Fitting a nanobody to a Wzt C-terminal domain

A lone tryptophan sits on a strand of this target, flanked by a glutamate and a lysine, with a loop carrying two aspartates nearby. The target is a Wzt C-terminal domain-containing protein from Verrucomicrobiota, and the binder is a nanobody.

Target sequence: MIVEILSICDAATDYSGRLNLLGAFEGIASASAPITRESCSIAIRMRFGVLEEGKHLVAVKFVDKDDNTIGPVMNAGISVKMQKGRESGAHNLVVNLNRISFPRFGTYRIQLLVDGEWKSEIPLLVAQARARSRITGAMEN

Starting nanobody: QLQLVESGGGLVQAGGSMRLSCAASRNVVNYLMGWHRQAPGKQRELVAKIHKSRTAYADSVKGRFTISRDNTKNTVYLQMNSLKVEDTAVYYCAATDLLLDEKYWGQGTQVTVSS

Predicted complex (target, then binder):
Amino acid sequence: MIVEILSICDAATDYSGRLNLLGAFEGIASASAPITRESCSIAIRMRFGVLEEGKHLVAVKFVDKDDNTIGPVMNAGISVKMQKGRESGAHNLVVNLNRISFPRFGTYRIQLLVDGEWKSEIPLLVAQARARSRITGAMEN
Amino acid sequence: QLQLVESGGGLVQAGGSMRLSCAASRNVVNYLMGWHRQAPGKQRELVAKIHKSRTAYADSVKGRFTISRDNTKNTVYLQMNSLKVEDTAVYYCAATDLLLDEKYWGQGTQVTVSS
């Protein structure tokens, strides 16, 4: 199997096999830590081959710079069945998150596991926002 | 539990090569194995990791460093080529059991790159 999409975004839906992503992002900025994000979504598209029919366990987790898990591991069981004559098929998964918290600034990663194996990951930068006085102009990143 | 022992560190000139080894006290074939480093005054950072045939590298080391493993020796290697002074750090071996979500660290080995 291969991972065609792994993205963190403001919202996502899977409408009849059509994956919609709104506001994909790479980072979170805040004045202080710990940082809590009230809501977001992880959108996933996985492609399975014909020899990979059956049940699969998908796990998504956030890890810190040392690969320590933060927060809960999000698990989903999926069943893959090929359409007749197809060599591969896609499976979409949307994980909706409420109140995900990051204890420290730094680089995190979102890991995707399938059947206990590390299949993909994307970075997520959690950075301290720098405020500037109104006399000097706009805020930096 | 699982013990990890790093070796192969030392002093090397810039532009040189060095190989680090991480010996595990038992079979780690199903673990996510990695190398991390901590330079003086900096946070520890990922350098490279390997699980089965999949690898990942920090951008600062891509093309210069190679992670590999020898399953018959329960050993993971970091081949470091074209070393820079910025690569000076203590290098740590790490192992993660992805099923149990358990992580193990070695004690580290010093790498010093002189100009």
């Amino acid at each position: 199997m291969i991972v065609e999409i792994l993205s963190i975004c403001d919202a996502a839906t899977d409408y009849s096999g059509r994956l919609n992503l709104l506001g994909a992002f790479e980072g979170i900025a805040s004045a202080s830590a710990p940082i809590t994000r009230e809501s977001c979504s992880i959108a996933i598209r996985m492609r399975f081959g014909v020899l990979e029919e059956g049940k699969h366990l998908v796990a998504v987790k956030f890890v810190d710079k040392d690969d320590n898990t933060i927060g809960p591991v999000m698990n989903a069981g999926i069943s893959v069945k090929m359409q007749k004559g197809r060599e591969s098929g896609a499976h979409n998964l949307v994980v909706n998150l409420n109140r995900i918290s990051f204890p420290r600034f730094g680089t995190y990663r979102i890991q995707l596991l399938v059947d206990g194996e590390w299949k993909s990951e994307i970075p997520l930068l959690v950075a301290q926002a720098r405020a500037r006085s109104r006399i000097t102009g706009a805020m930096e990143n | 539990q699982l013990q990890l022992v790093e070796s192969g560190g030392g002093l090397v000139q810039a532009g040189g090569s060095m190989r680090l080894s991480c010996a595990a006290s038992r079979n780690v074939v199903n673990y996510l194995m990695g190398w991390h480093r901590q330079a003086p005054g900096k946070q520890r950072e990922l350098v490279a990791k390997i699980h089965k045939s999949r690898t990942a590298y920090a951008d600062s080391v891509k093309g210069r460093f190679t992670i590999s493993r020898d399953n018959t020796k329960n050993t993971v290697y970091l081949q470091m080529n074209s070393l820079k002074v910025e690569d000076t750090a203590v290098y740590y071996c790490a192992a993660t059991d992805l099923l149990l979500d358990e992580k193990y660290w070695g004690q580290g080995t010093q790498v010093t790159v002189s100009s």

All structures and outcomes here are computed predictions, untested at the bench. Numbering runs sequentially along each chain, without an antibody scheme. Edits are always to the nanobody, and each mutant is compared with the template, meaning the best design so far.

What happens with R to K at position 54 and D to K at position 101? The arginine, in CDR2, lies against target W118 and K119 and hydrogen-bonds to the latter's backbone. The aspartate, in CDR3, makes a salt bridge to target K61 and a hydrogen bond to T69.

Result: The mutant ranks far worse, with no reliable pose. A lysine facing target K61 may be repelled, though either edit could be responsible.

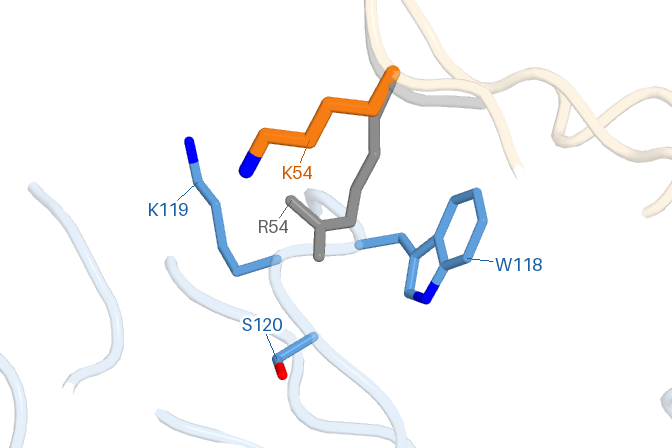
R to K at position 54, overlaid on the template's pose near target W118, K119 and S120, with the old side chain gray, the new orange and the target blue. The close-ups each come from a single predicted structure, whose polar contacts are dashed; only those that persist from model to model count as bonds in the text.

What about D to F at position 101 alone? This puts an aromatic ring in place of the partner of target K61 and T69.

Result: It also ranks far worse and cannot be placed with confidence. The aspartate's polar bonds probably matter, and phenylalanine can make neither.

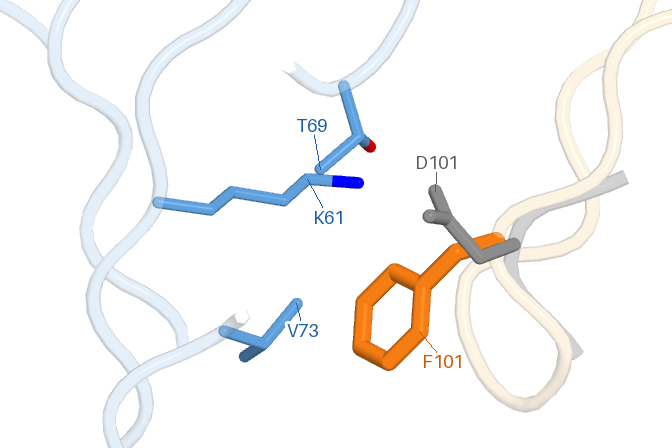
D to F at position 101, with target K61, T69 and V73.

How do R to H at position 54 and D to N at position 97 fare? The arginine rests on target W118 and K119, while the CDR3 aspartate has no lasting contact.

Result: The pair ranks better and becomes the template. Histidine keeps the packing without the backbone hydrogen bond, and asparagine still has no steady partner. Elsewhere, nanobody K103 gains a salt bridge to target D67, and nanobody L46 and K49 settle against target R109 and E121, respectively. These shifts may help, but neither edit can be credited alone.

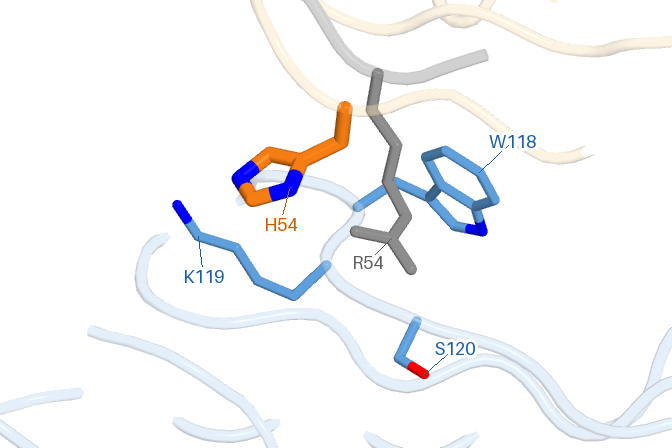
R to H at position 54, with target W118, K119 and S120.

What does T to K at position 96 do? This CDR3 threonine only grazes target D67.

Result: It ranks worse. Lysine hydrogen-bonds to target T69 and the D67 backbone but comes close to target K61, and that repulsion may outweigh the new bonds.

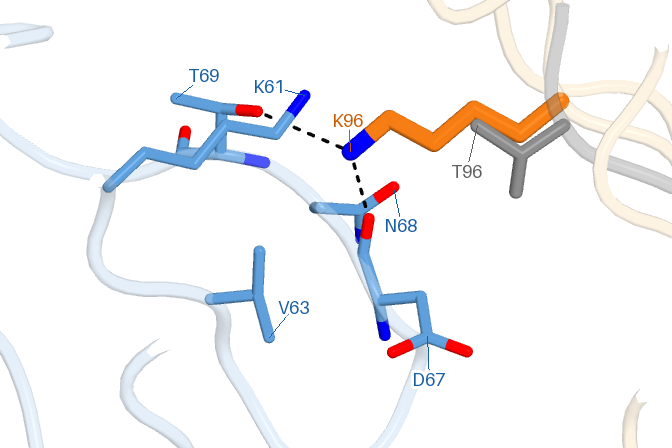
T to K at position 96, with target K61, V63, D67, N68 and T69.

What follows from K to F at position 49 and L to H at position 98? The CDR2 lysine bridges target D67 and E121 and touches W118, with the positive R109 nearby. The CDR3 leucine meets target L113.

Result: This mutant ranks far worse and has no dependable pose. Losing two salt bridges and making a hydrophobic contact more polar are both plausible causes.

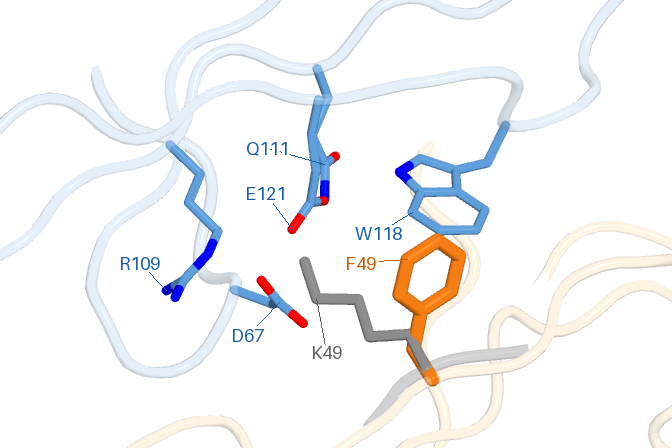
K to F at position 49, overlaid on the template's pose with target D67, R109, Q111, W118 and E121.

And K to E at position 52 with H to F at position 54? In CDR2, the lysine forms a salt bridge with target E117, and the histidine lies on target W118 and K119.

Result: Together they rank far worse, leaving the pose uncertain. Glutamate would probably repel target E117, although the phenylalanine may contribute.

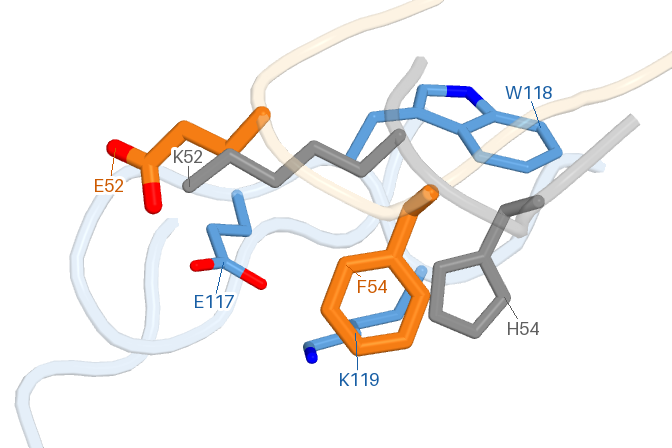
K to E at position 52 and H to F at position 54, with target E117, W118 and K119.

What comes of K to L at position 103? This CDR3 lysine touches target D66 and forms a salt bridge with D67.

Result: Leucine ranks far worse. It keeps only a packing contact with target D67, suggesting that a hydrocarbon cannot replace a positive charge beside this acidic loop.

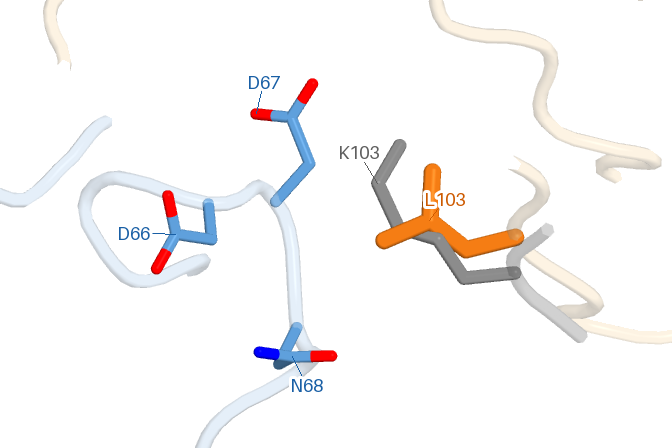
K to L at position 103, with target D66, D67 and N68.

How does H to N at position 51 play out? This CDR2 histidine leans on target E117 and W118.

Result: The mutant ranks far worse, and no trustworthy pose emerges. This template may depend on the ring's packing, but there are no new contacts to check.

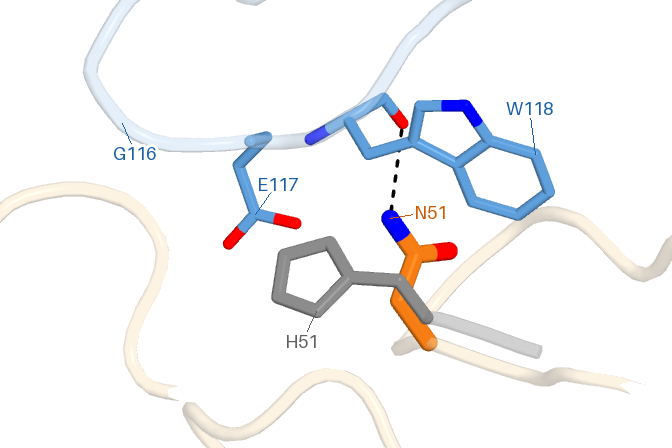
H to N at position 51, with target G116, E117 and W118.

What about K to R at position 103? The lysine sits against target D66 and D67, and the edit keeps its charge.

Result: Arginine ranks better and joins the template. It forms a salt bridge with target D66 and hydrogen-bonds to N68 and the backbones of D66 and D67. Its broad guanidinium group likely suits a loop so rich in oxygen atoms. Framework contacts also shift, with nanobody H36 gaining a hydrogen bond to target D66 and nanobody L46 leaving target R109.

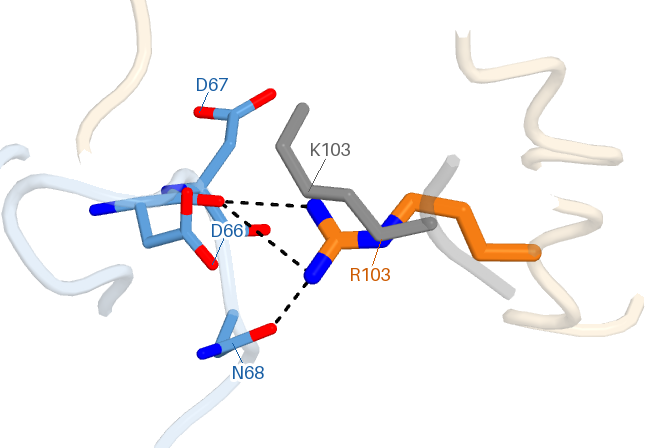
K to R at position 103, with target D66, D67 and N68.

What happens with L to N at position 98 and R to H at position 103? The leucine now touches target L113 and W118, while the arginine holds the acidic loop.

Result: The combination ranks far worse, with no clear placement. Reduced hydrophobic packing could be responsible, as could histidine's shorter reach and usually neutral ring.

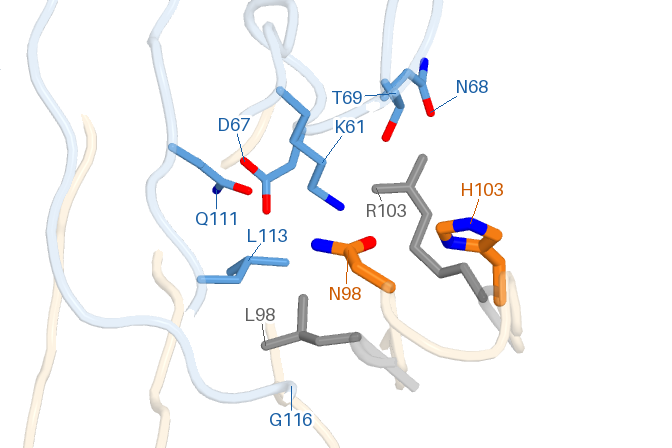
L to N at position 98 and R to H at position 103, overlaid on the template's pose with target K61, D67, N68, T69, Q111, L113 and G116.

What does H to N at position 51 do on the current template? The histidine still rests against target E117 and W118.

Result: This time it ranks better and is carried forward. Asparagine hydrogen-bonds to the backbone of target W118, and nanobody H54 gains a bond to the backbone of target K119. The two templates differ only at position 103, so arginine there may steady a pose in which these bonds can form.

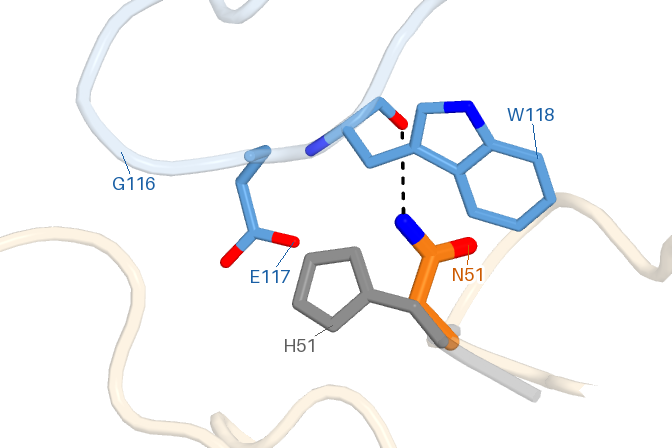
H to N at position 51, with target G116, E117 and W118.

How does R to L at position 103 fare? The arginine bonds to target N68 and to both the side chain and backbone of D66.

Result: It ranks far worse and lacks a reliable pose, probably because leucine's side chain can form none of those bonds.

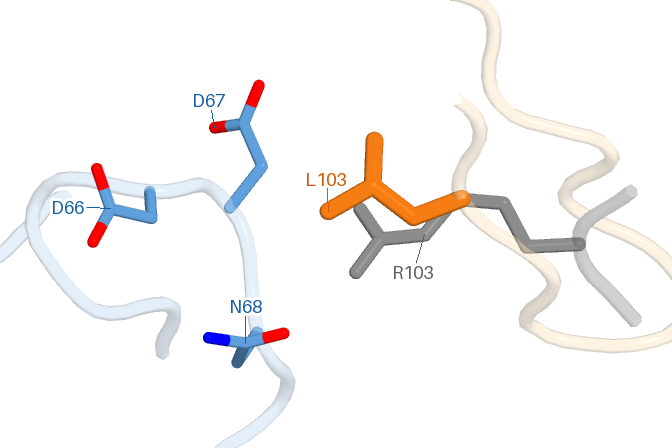
R to L at position 103, with target D66, D67 and N68.

And R to S at position 103? A small polar residue replaces the same partner of target D66 and N68.

Result: Serine, too, ranks far worse, with its pose unresolved. Polarity without reach or charge appears insufficient.

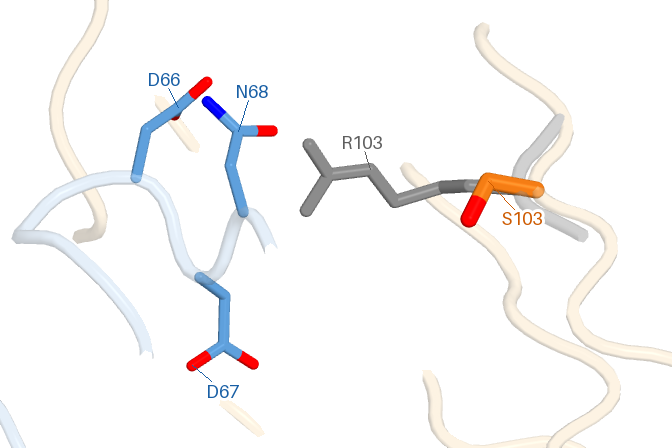
R to S at position 103, overlaid on the template's pose with target D66, D67 and N68.

What does L to F at position 98 bring? The leucine nestles against target L113 and W118.

Result: The mutant ranks worse. The ring keeps target L113 but trades W118 for K61 and G116, while nanobody D101 and R103 lose their salt bridges. The extra bulk may displace CDR3.

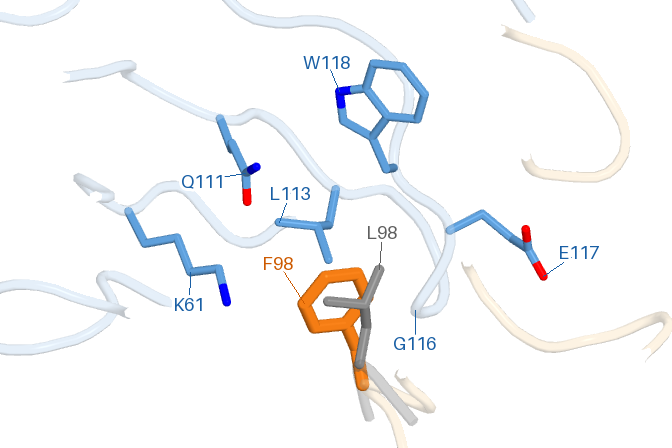
L to F at position 98, with target K61, Q111, L113, G116, E117 and W118.

What about N to H at position 51 with H to L at position 54? The old residues hydrogen-bond to the backbones of target W118 and K119, respectively.

Result: The ranking is about level, and the template stays. Histidine lies against target E117 and W118, and leucine against W118 and K119, so packing may make up for the lost bonds.

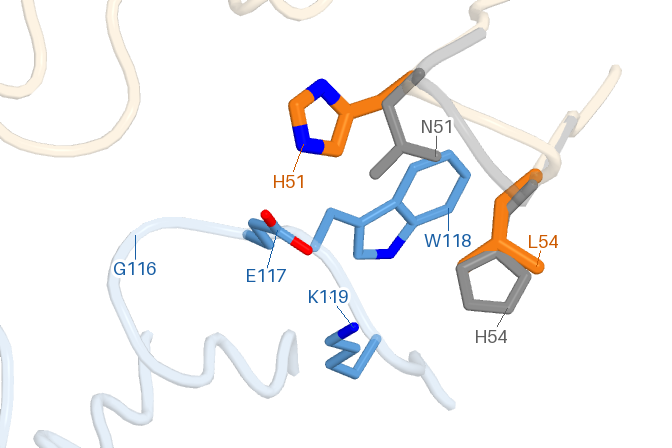
N to H at position 51 and H to L at position 54, with target G116, E117, W118 and K119.

How do N to I at position 51 and A to W at position 56 fare? The asparagine bonds to the backbone of target W118, and the CDR2 alanine tucks against the same residue.

Result: They rank far worse and yield no convincing pose. Crowding by the new tryptophan, the lost hydrogen bond, or both could explain it.

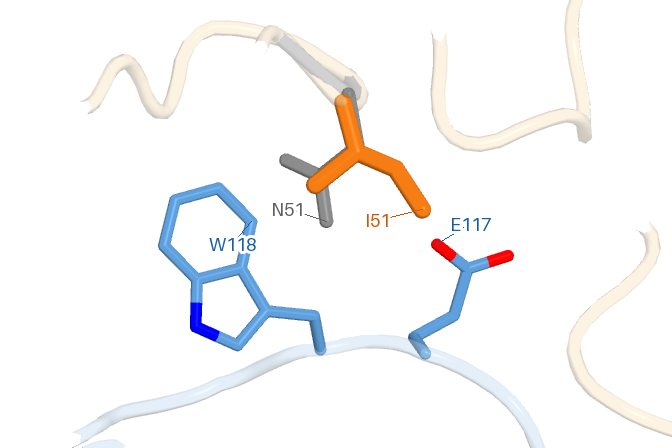
N to I at position 51, overlaid on the template's pose with target E117 and W118.

What comes of E to I at position 102? This CDR3 glutamate has no consistent contact with the target.

Result: It ranks about the same and is not kept. Isoleucine finds no steady partner either. Nanobody R103 loses its salt bridge to target D66, perhaps offset as it and nanobody L46 move against target D67.

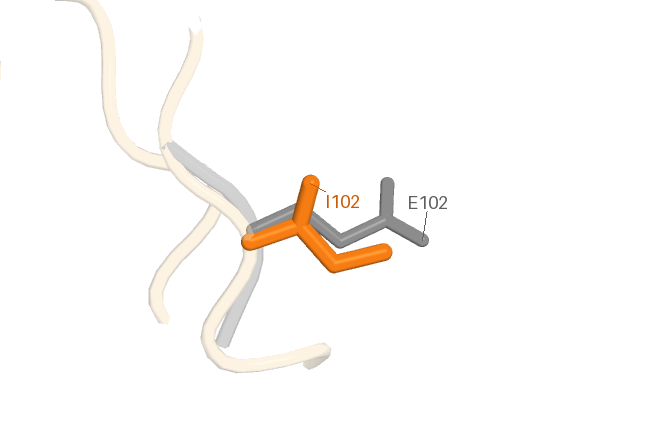
E to I at position 102, with no target residue close enough to draw.

The best design ranks far better than the start and has a confidently predicted interface. It carries H to N at position 51, R to H at position 54, D to N at position 97 and K to R at position 103.

Final nanobody: QLQLVESGGGLVQAGGSMRLSCAASRNVVNYLMGWHRQAPGKQRELVAKINKSHTAYADSVKGRFTISRDNTKNTVYLQMNSLKVEDTAVYYCAATNLLLDERYWGQGTQVTVSS

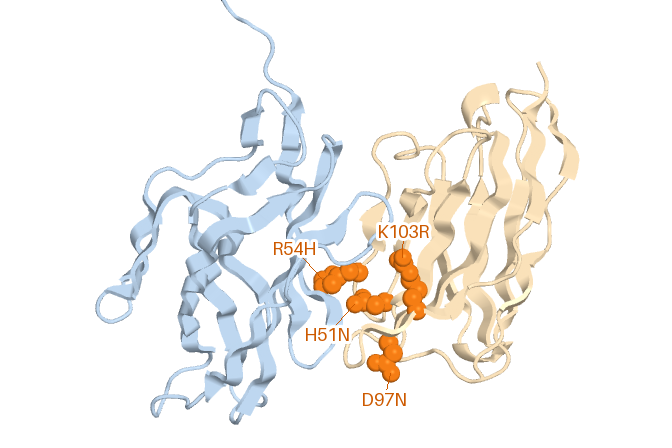
The final complex, with the target pale blue, the nanobody pale orange and side chains that differ from the start as orange spheres.

The predictions favor a binder that engages both the target's acidic loop and its tryptophan strand. At the loop, nanobody position 103 wants a long, positive hydrogen-bond donor, with arginine ahead of lysine, supported by framework H36 and R44 on target D66. Around target W118, the favored design packs its own L32, A56 and L98. Asparagine at position 51 is preferred only with R103 in place, while position 54 seems more tolerant.

Nanobody D101 should keep its charge opposite target K61. Nanobody K49, facing target D67 and E121, and K52, facing target E117, also look worth keeping, though both were changed only in paired edits. The predictions argue against leucine or serine at position 103, a larger ring at position 98, possibly bulk at position 56, and positive charge near target K61.